# Substitutions in an antibody Fv against a DUF7736 domain-containing protein

The target was a DUF7736 domain-containing protein, or one domain of it: MTKLNQQQCIILTGFTGILHGEFEWFHTDLETRLGREVQTSELGYPEFMEQCKALYEEDFNALMPD

The starting Fv, numbered sequentially along each chain: VH: EVQLQESGPGLVQPSQSLSITCTVSGFSLSKFGVHWVRQSPGKGLEWLGVIIADGIPNYNAAFISRLSISKDNSKSQVFFKMNSLQTNDTAIYFCVRTEYGPKRLDYWGQGTLVTVSA VL: DVLMTQTPLSLPVSLGDQASISCRSSQTLLNDFGKSSLEWYLQKPGQSPKLLIYKASNRASGVPDRFSGSGSGTDFTLKISRVEAADLGVYYCFQSLYQPMTFGGGTKLEIK

Predicted starting complex, target first:
């Protein structure tokens, strides 16, 4: 069974809210998509995590079978 | 090769609206935010706002009442609109992308000069 | 808004000199990870700004090691150990921690 690659881990973390792989991978990608720094305290807010889900939803759907 | 290029009207009369199109290549608008910055003699460099990857804009509060940023991912275009221009809005307007990761505002368009004059 | 104050406004030098530019922020730029969200840009005449330094002290790709950034929190310095003609232009500091993101007023490095 092949392990998930870094990009797949980032997408899964953003969409599910459950950490896959390294936090730094997700944090870096999230800051890039948002165009700003993201403080760790923001990740404790459910409303922010719903925004993250939306940011990654298209990429998550692209991972899924047709 | 990441590229951004602004296209604007050049000359605008006071009280009219400004529309600028930023055309991008070498990256996906679905994965990067795009920033707008202007440069004027009176105020230097000013950050105006950003449109984030999912299409939500965040504006500098000083401009929020007259600024609208939108995009079309399929056309690789970001649209900047600012209403009620005055002469002190004369500036070079840039669209800008960050580098991936911790770097900030690393890829700048060449800028488009907008002059607000009667 | 975070005020970014640069000094000096103009810095005349001879080629080969060391140059030092100061930037002070009205609020700490130290983030949750212990890094200062402070960038330095150089804008040469007729060009867009180019990133030199990020997170106060890290050189961007392709930036010569004669450029060095230092400082933390609210006080930052950019040093150029041996000024070359290609280094002339206007230097800006920039904070990216708070929105609106804000620039310093600029420091013009020019030949005396």

All structures and binding effects here are computed estimates that only experiments could confirm.

## Heavy-chain T98→H/G101→Y

As far as binding the target went, heavy-chain T98→H/G101→Y was predicted to be highly detrimental. In CDR-H3, T98 had made no lasting contact, while the G101 backbone had hydrogen-bonded to target T32. The variant could not be placed reliably on the target. Added bulk may have crowded the loop, but neither substitution could be blamed individually.

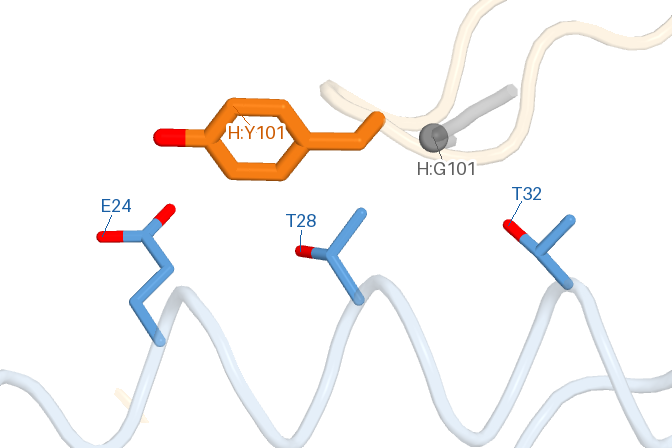
Heavy-chain G101→Y, with the old residue gray, the new one orange, and target E24, T28 and T32 blue. Each close-up shows one of several predicted models, with close polar atoms joined by dashes; the text counts only contacts that most of the models share.

## Light-chain S96→G

For the light-chain S96→G variant, the modelled interface bound better. This CDR-L3 serine had only grazed target E37, and glycine made no persistent contact, so the contacts did not explain the gain. Removing the side chain may have let the loop settle more comfortably. This design became the incumbent, the best so far and the basis for further substitutions.

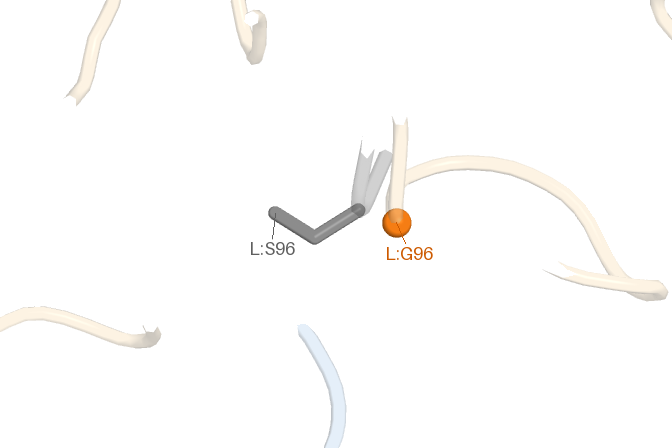
Light-chain S96→G, with no target residue near enough to be drawn.

## Heavy-chain G101→S

Predicted binding under heavy-chain G101→S was severely impaired. In the incumbent, the glycine lay lightly against target T28 and T32; with serine, no dependable binding arrangement emerged. Since even a small side chain was rejected, the position probably needed glycine's minimal size or its unusual backbone freedom.

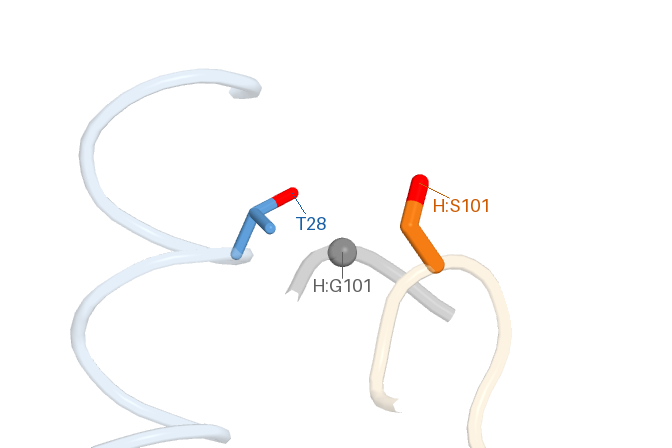
Heavy-chain G101→S beside target T28.

## Light-chain F33→L/L97→G

Binding after light-chain F33→L/L97→G was computed to be much weaker. F33 in CDR-L1 had rested against target H27 and T40, and L97 in CDR-L3 against target E37 and Q39. The variant's placement was uncertain. Losing an aromatic ring and an aliphatic side chain together plausibly removed too much packing surface, though their separate costs were unknown.

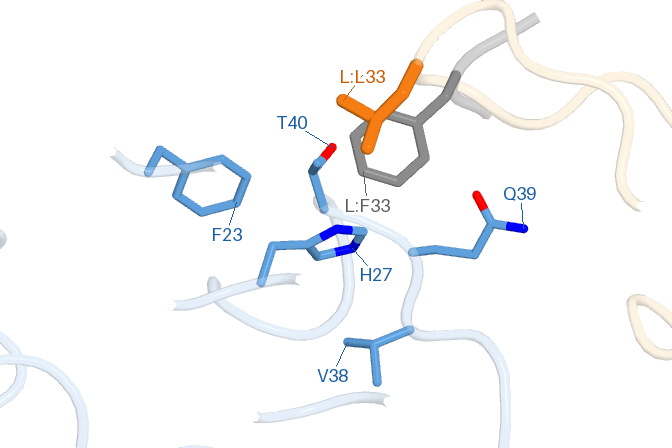
Light-chain F33→L with target F23, H27, V38, Q39 and T40.

## Heavy-chain D54→N

Heavy-chain D54→N was flagged for a predicted affinity gain. Both residues at this CDR-H2 position leaned on target L55, and light-chain N31 gained packing against target E37. Asparagine keeps roughly the shape of aspartate without its charge, which may have suited a hydrophobic neighbour on an acidic target. The substitution joined light-chain S96→G in the incumbent.

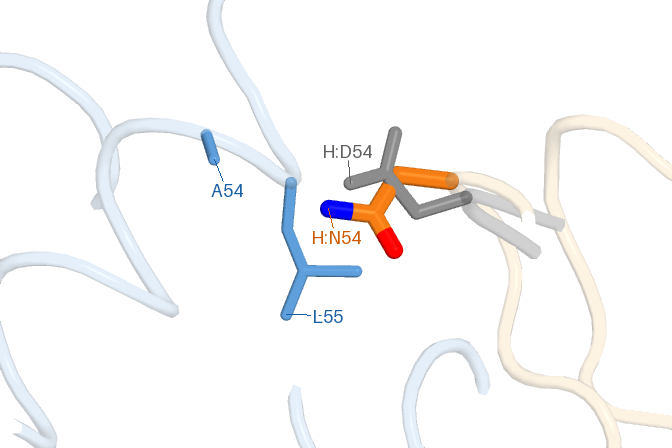
Heavy-chain D54→N next to target A54 and L55.

## Heavy-chain G101→K/K103→Y

With heavy-chain G101→K/K103→Y, the modelled interaction was badly undermined. Where glycine had brushed target T28, E31 and T32, lysine formed a salt bridge with target E24. Position 103, also in CDR-H3, made no sustained contact before or after. However, heavy-chain Y100 lost its hydrogen bond to target D29 and its packing against D29 and T32. The new charge pair apparently could not repay the disturbance next door.

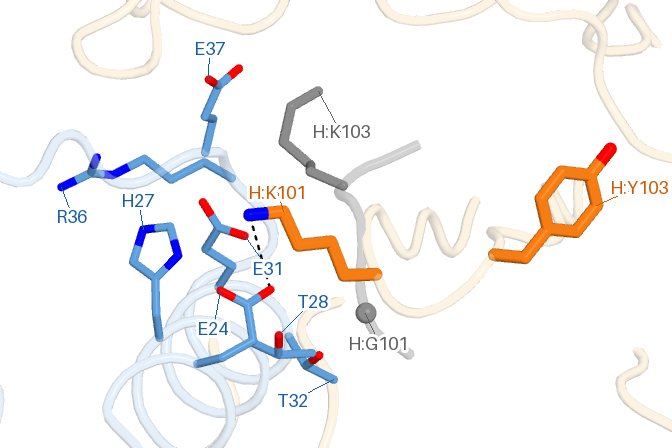
Heavy-chain G101→K/K103→Y with target E24, H27, T28, E31, T32, R36 and E37.

## Light-chain G96→S

In terms of predicted binding, light-chain G96→S was detrimental. Glycine and the restored serine both only skimmed target E37, but light-chain N31 lost its packing against that glutamate. The reversal supported the earlier preference for glycine and suggested that it acted indirectly, through neighbouring residues. Glycine stayed.

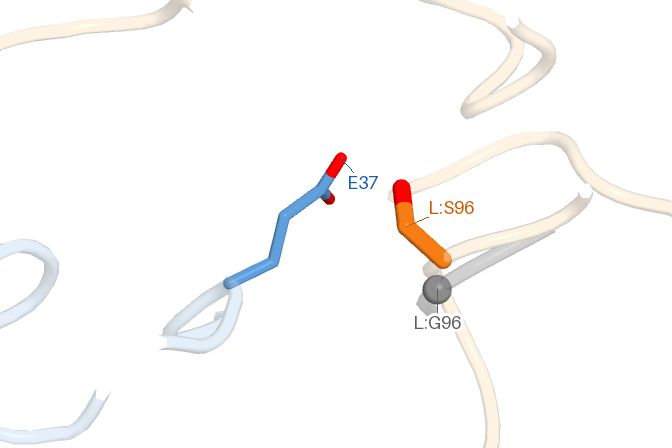
Light-chain G96→S near target E37.

## Heavy-chain A53→D

The heavy-chain A53→D variant was expected to bind far worse. This CDR-H2 alanine had nestled against target R33, and their backbones had shared a hydrogen bond. Aspartate might seem a natural partner for arginine, yet it yielded no trustworthy model of the complex. Such a close backbone approach probably left little room for a larger, charged group.

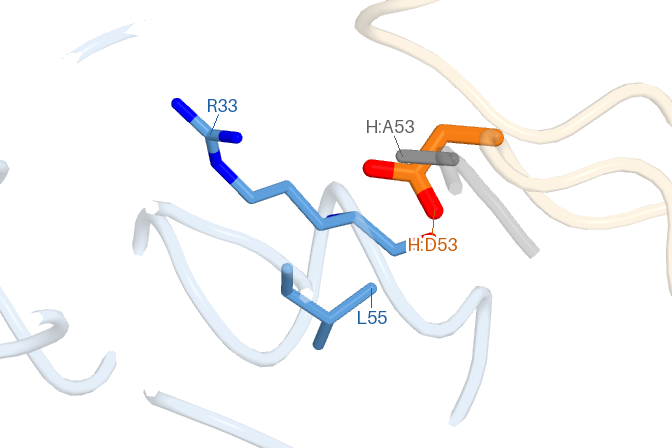
Heavy-chain A53→D with target R33 and L55.

## Heavy-chain K103→Y

Computed binding under heavy-chain K103→Y alone was essentially preserved. Tyrosine lay along target G35, R36 and E37, whereas lysine had made no stable contact, but the extra surface brought no clear benefit and the incumbent stood. This neutral result pointed to G101→K as the likely source of harm in the earlier pair.

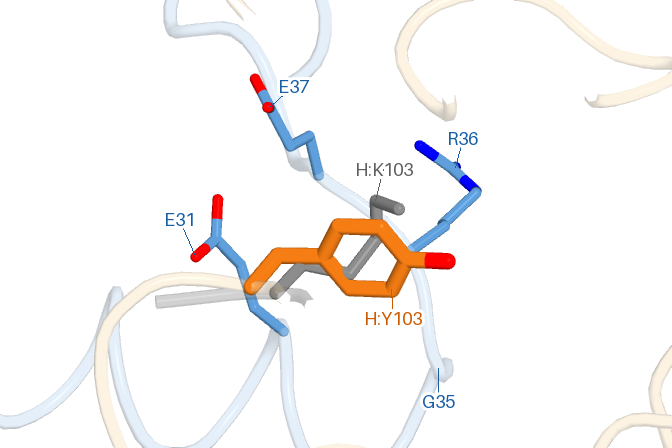
Heavy-chain K103→Y with target E31, G35, R36 and E37.

## Heavy-chain F32→L

Predicted binding after heavy-chain F32→L was far weaker. Leucine still met target T32, as this CDR-H1 phenylalanine had. Elsewhere, heavy-chain Y100 lost its packing against target T28, and light-chain D32 lost a hydrogen bond to target S41. The flat ring may therefore have helped position the Fv in a way that a branched side chain could not.

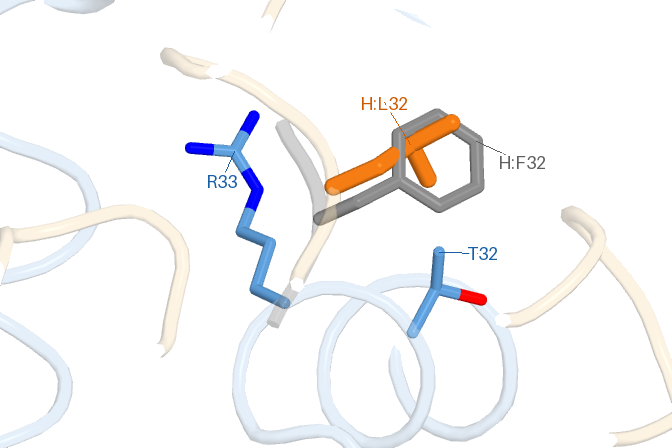
Heavy-chain F32→L beside target T32 and R33.

## Heavy-chain I52→L

Heavy-chain I52→L carried a large predicted affinity loss. Isoleucine in CDR-H2 had touched target L34 and L55, while leucine reached only L34. These side chains are isomers, so shape probably mattered more than hydrophobicity: isoleucine branches at the beta carbon, next to the backbone, and leucine branches one carbon farther out.

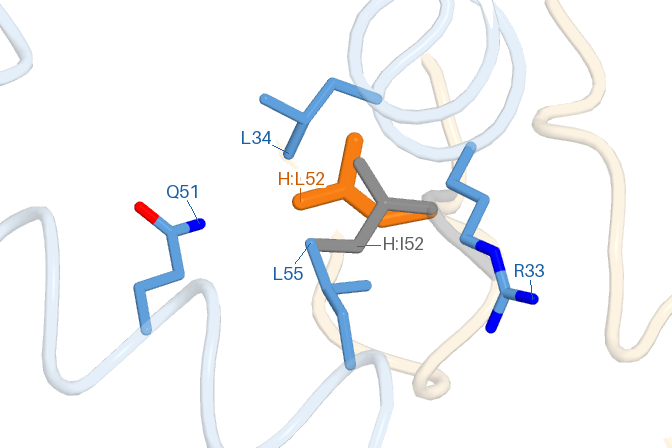
Heavy-chain I52→L with target R33, L34, Q51 and L55.

## Heavy-chain A53→Q

Due to heavy-chain A53→Q, the computed interaction was seriously undermined. Alanine's packing and backbone hydrogen bond with target R33 gave way to a complex with no well-defined geometry. Glutamine is uncharged, so aspartate's earlier failure was unlikely to reflect charge alone. Excess size or polarity fitted both results.

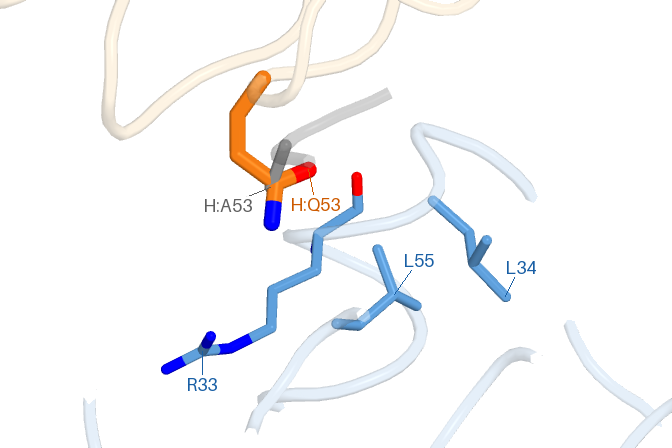
Heavy-chain A53→Q with target R33, L34 and L55.

## Heavy-chain G33→V

For target binding, heavy-chain G33→V was predicted to be very detrimental. The CDR-H1 glycine had formed a backbone-to-backbone hydrogen bond with target T32, which valine exchanged for packing against target R33 and G35. Light-chain N31 also lost its packing against target E37, and light-chain D32 its bond to target S41. Valine probably held the backbones apart and shifted the wider interface.

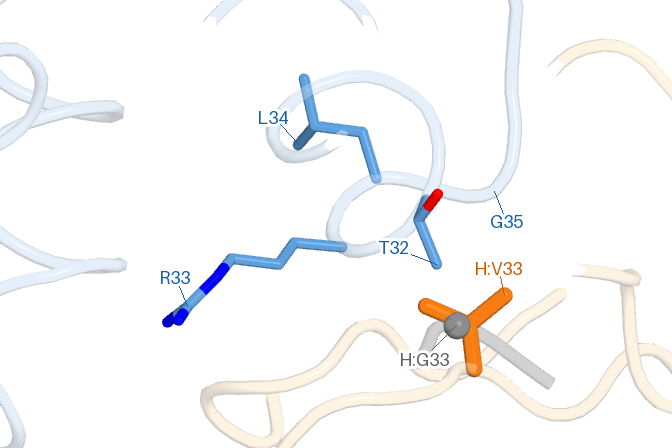
Heavy-chain G33→V with target T32, R33, L34 and G35.

## Heavy-chain I52→T/L105→K

For the heavy-chain I52→T/L105→K variant, the interface was predicted to bind better. Threonine kept the contact with target L34 but not L55, while position 105 in CDR-H3 had no regular target contact as either residue. Heavy-chain Y100 gave up target T28 and D29, gaining packing against E31 and hydrogen bonds with T32 and the G35 backbone.

Threonine shares isoleucine's beta branch, which may matter more than reaching target L55. Neither substitution was tested alone, so the credit could not be divided. Both entered the incumbent.

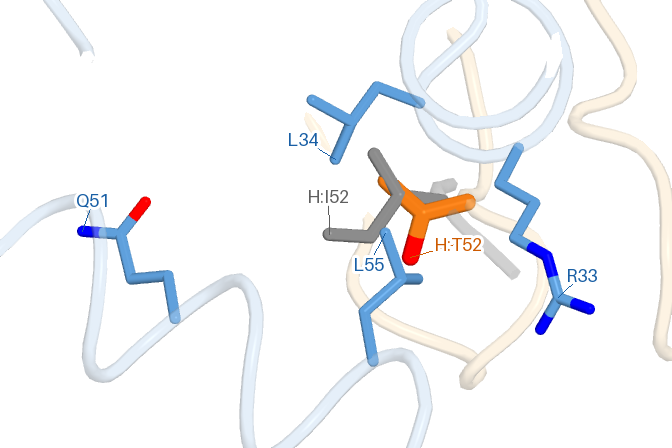
Heavy-chain I52→T with target R33, L34, Q51 and L55.

## Heavy-chain N54→H/light-chain L97→I

Modelled binding under heavy-chain N54→H/light-chain L97→I was impaired. Histidine maintained asparagine's contact with target L55. Leucine had made glancing contact with target E37 and Q39, and isoleucine retained only that with Q39. These small differences neither explained the loss nor showed which substitution caused it.

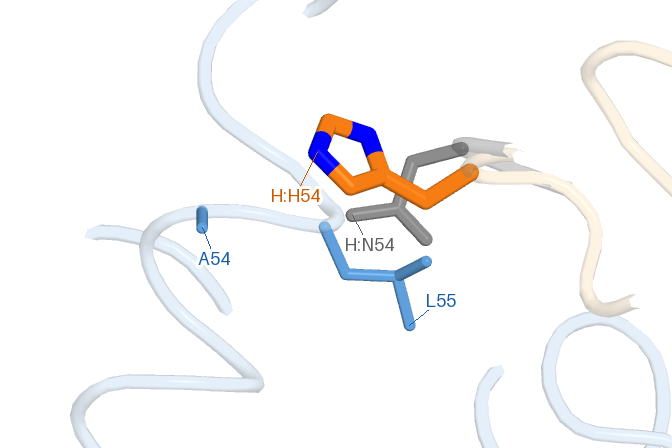
Heavy-chain N54→H near target A54 and L55.

## Heavy-chain F32→Y

Binding after heavy-chain F32→Y was expected to be about the same. Tyrosine sat against target T32 just as phenylalanine had, and its hydroxyl added no evident interaction. Set beside the leucine result, this suggested that the aromatic ring was the essential feature. The incumbent kept phenylalanine.

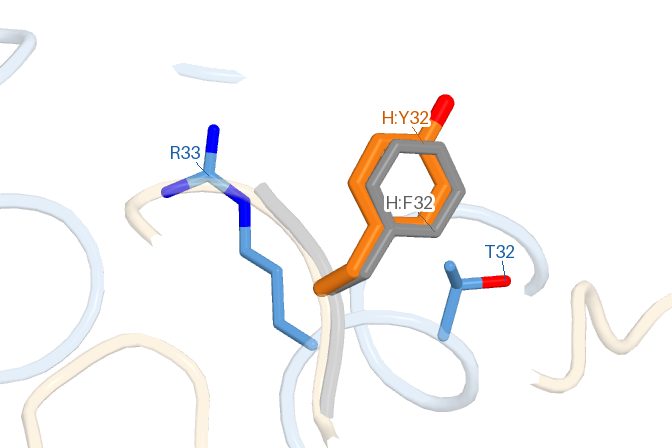
Heavy-chain F32→Y beside target T32 and R33.

## Heavy-chain K31→H

Heavy-chain K31→H registered as roughly neutral for predicted affinity. This CDR-H1 lysine had formed a salt bridge with target D59 but also lay near the positive charge of target R33. Histidine hydrogen-bonded to D59 instead. Giving up an attraction and a repulsion together may have balanced out, and lysine was retained.

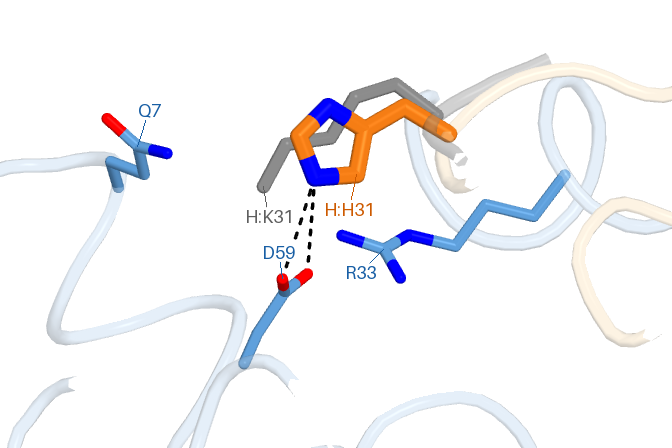
Heavy-chain K31→H with target Q7, R33 and D59.

## Heavy-chain A53→V/N54→D

With heavy-chain A53→V/N54→D, the predicted interaction was greatly undermined. Valine preserved alanine's packing and backbone bond with target R33, and aspartate still touched target L55, but heavy-chain G33 lost its backbone hydrogen bond to R33. Aspartate had already fared worse than asparagine, and valine may have added crowding, though its own effect was not isolated.

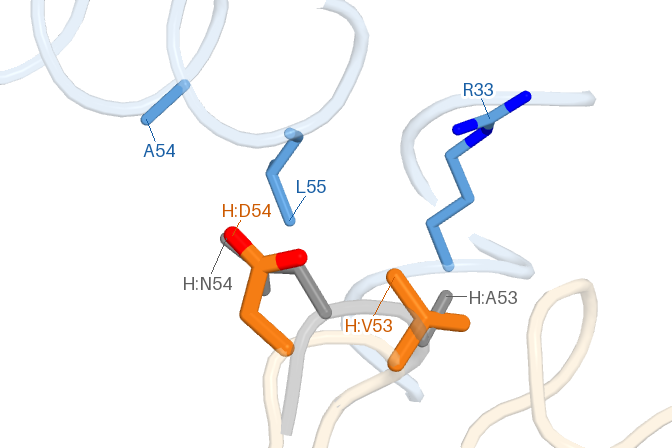
Heavy-chain A53→V/N54→D with target R33, A54 and L55.

## What this target wants from a binder

The best design combined light-chain S96→G with heavy-chain I52→T, D54→N and L105→K. Its interface was modelled with confidence, and it was predicted to bind far better than the starting Fv.

Its sequence: VH: EVQLQESGPGLVQPSQSLSITCTVSGFSLSKFGVHWVRQSPGKGLEWLGVITANGIPNYNAAFISRLSISKDNSKSQVFFKMNSLQTNDTAIYFCVRTEYGPKRKDYWGQGTLVTVSA VL: DVLMTQTPLSLPVSLGDQASISCRSSQTLLNDFGKSSLEWYLQKPGQSPKLLIYKASNRASGVPDRFSGSGSGTDFTLKISRVEAADLGVYYCFQGLYQPMTFGGGTKLEIK

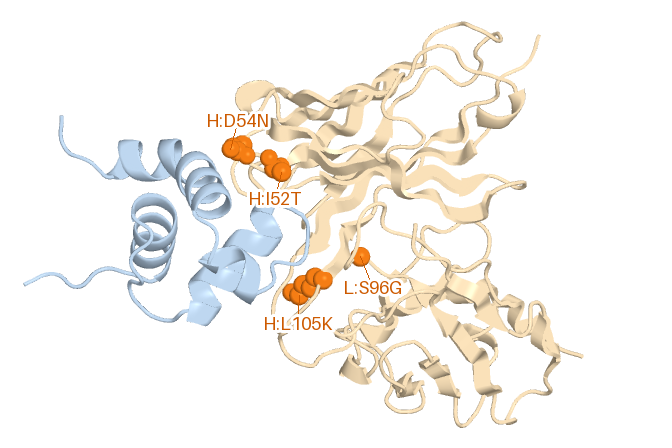
The whole final complex, with the target pale blue, the binder pale orange, and side chains that differ from the start as orange spheres.

The predictions favored a close backbone fit against target T32 and R33, provided by heavy-chain G33 and A53, together with glycine at heavy-chain 101. Around that core, they favored an aromatic ring at heavy-chain 32, a beta-branched residue at 52 against target L34, and asparagine over aspartate at 54 against target L55. Heavy-chain Y100 covered target E31, T32, G35 and R36, while lysine or histidine at heavy-chain 31 served target D59 about equally.

On the light-chain side, the favored design met target E37 with hydrogen bonds from N31 and S37 and a salt bridge from K55. Light-chain D32 hydrogen-bonded to target Q39, T40 and S41, with light-chain F33 against target H27, Q39 and T40. These roles rested mainly on modelled contacts, whereas the preference for glycine at light-chain 96 held in both directions.

The predictions argued against larger residues at heavy-chain 33, 53 and 101, leucine at heavy-chain 32 or 52, and shrinking light-chain F33 and L97 together. Above all, they favored preserving the close fit over adding a salt bridge or packing surface at its expense.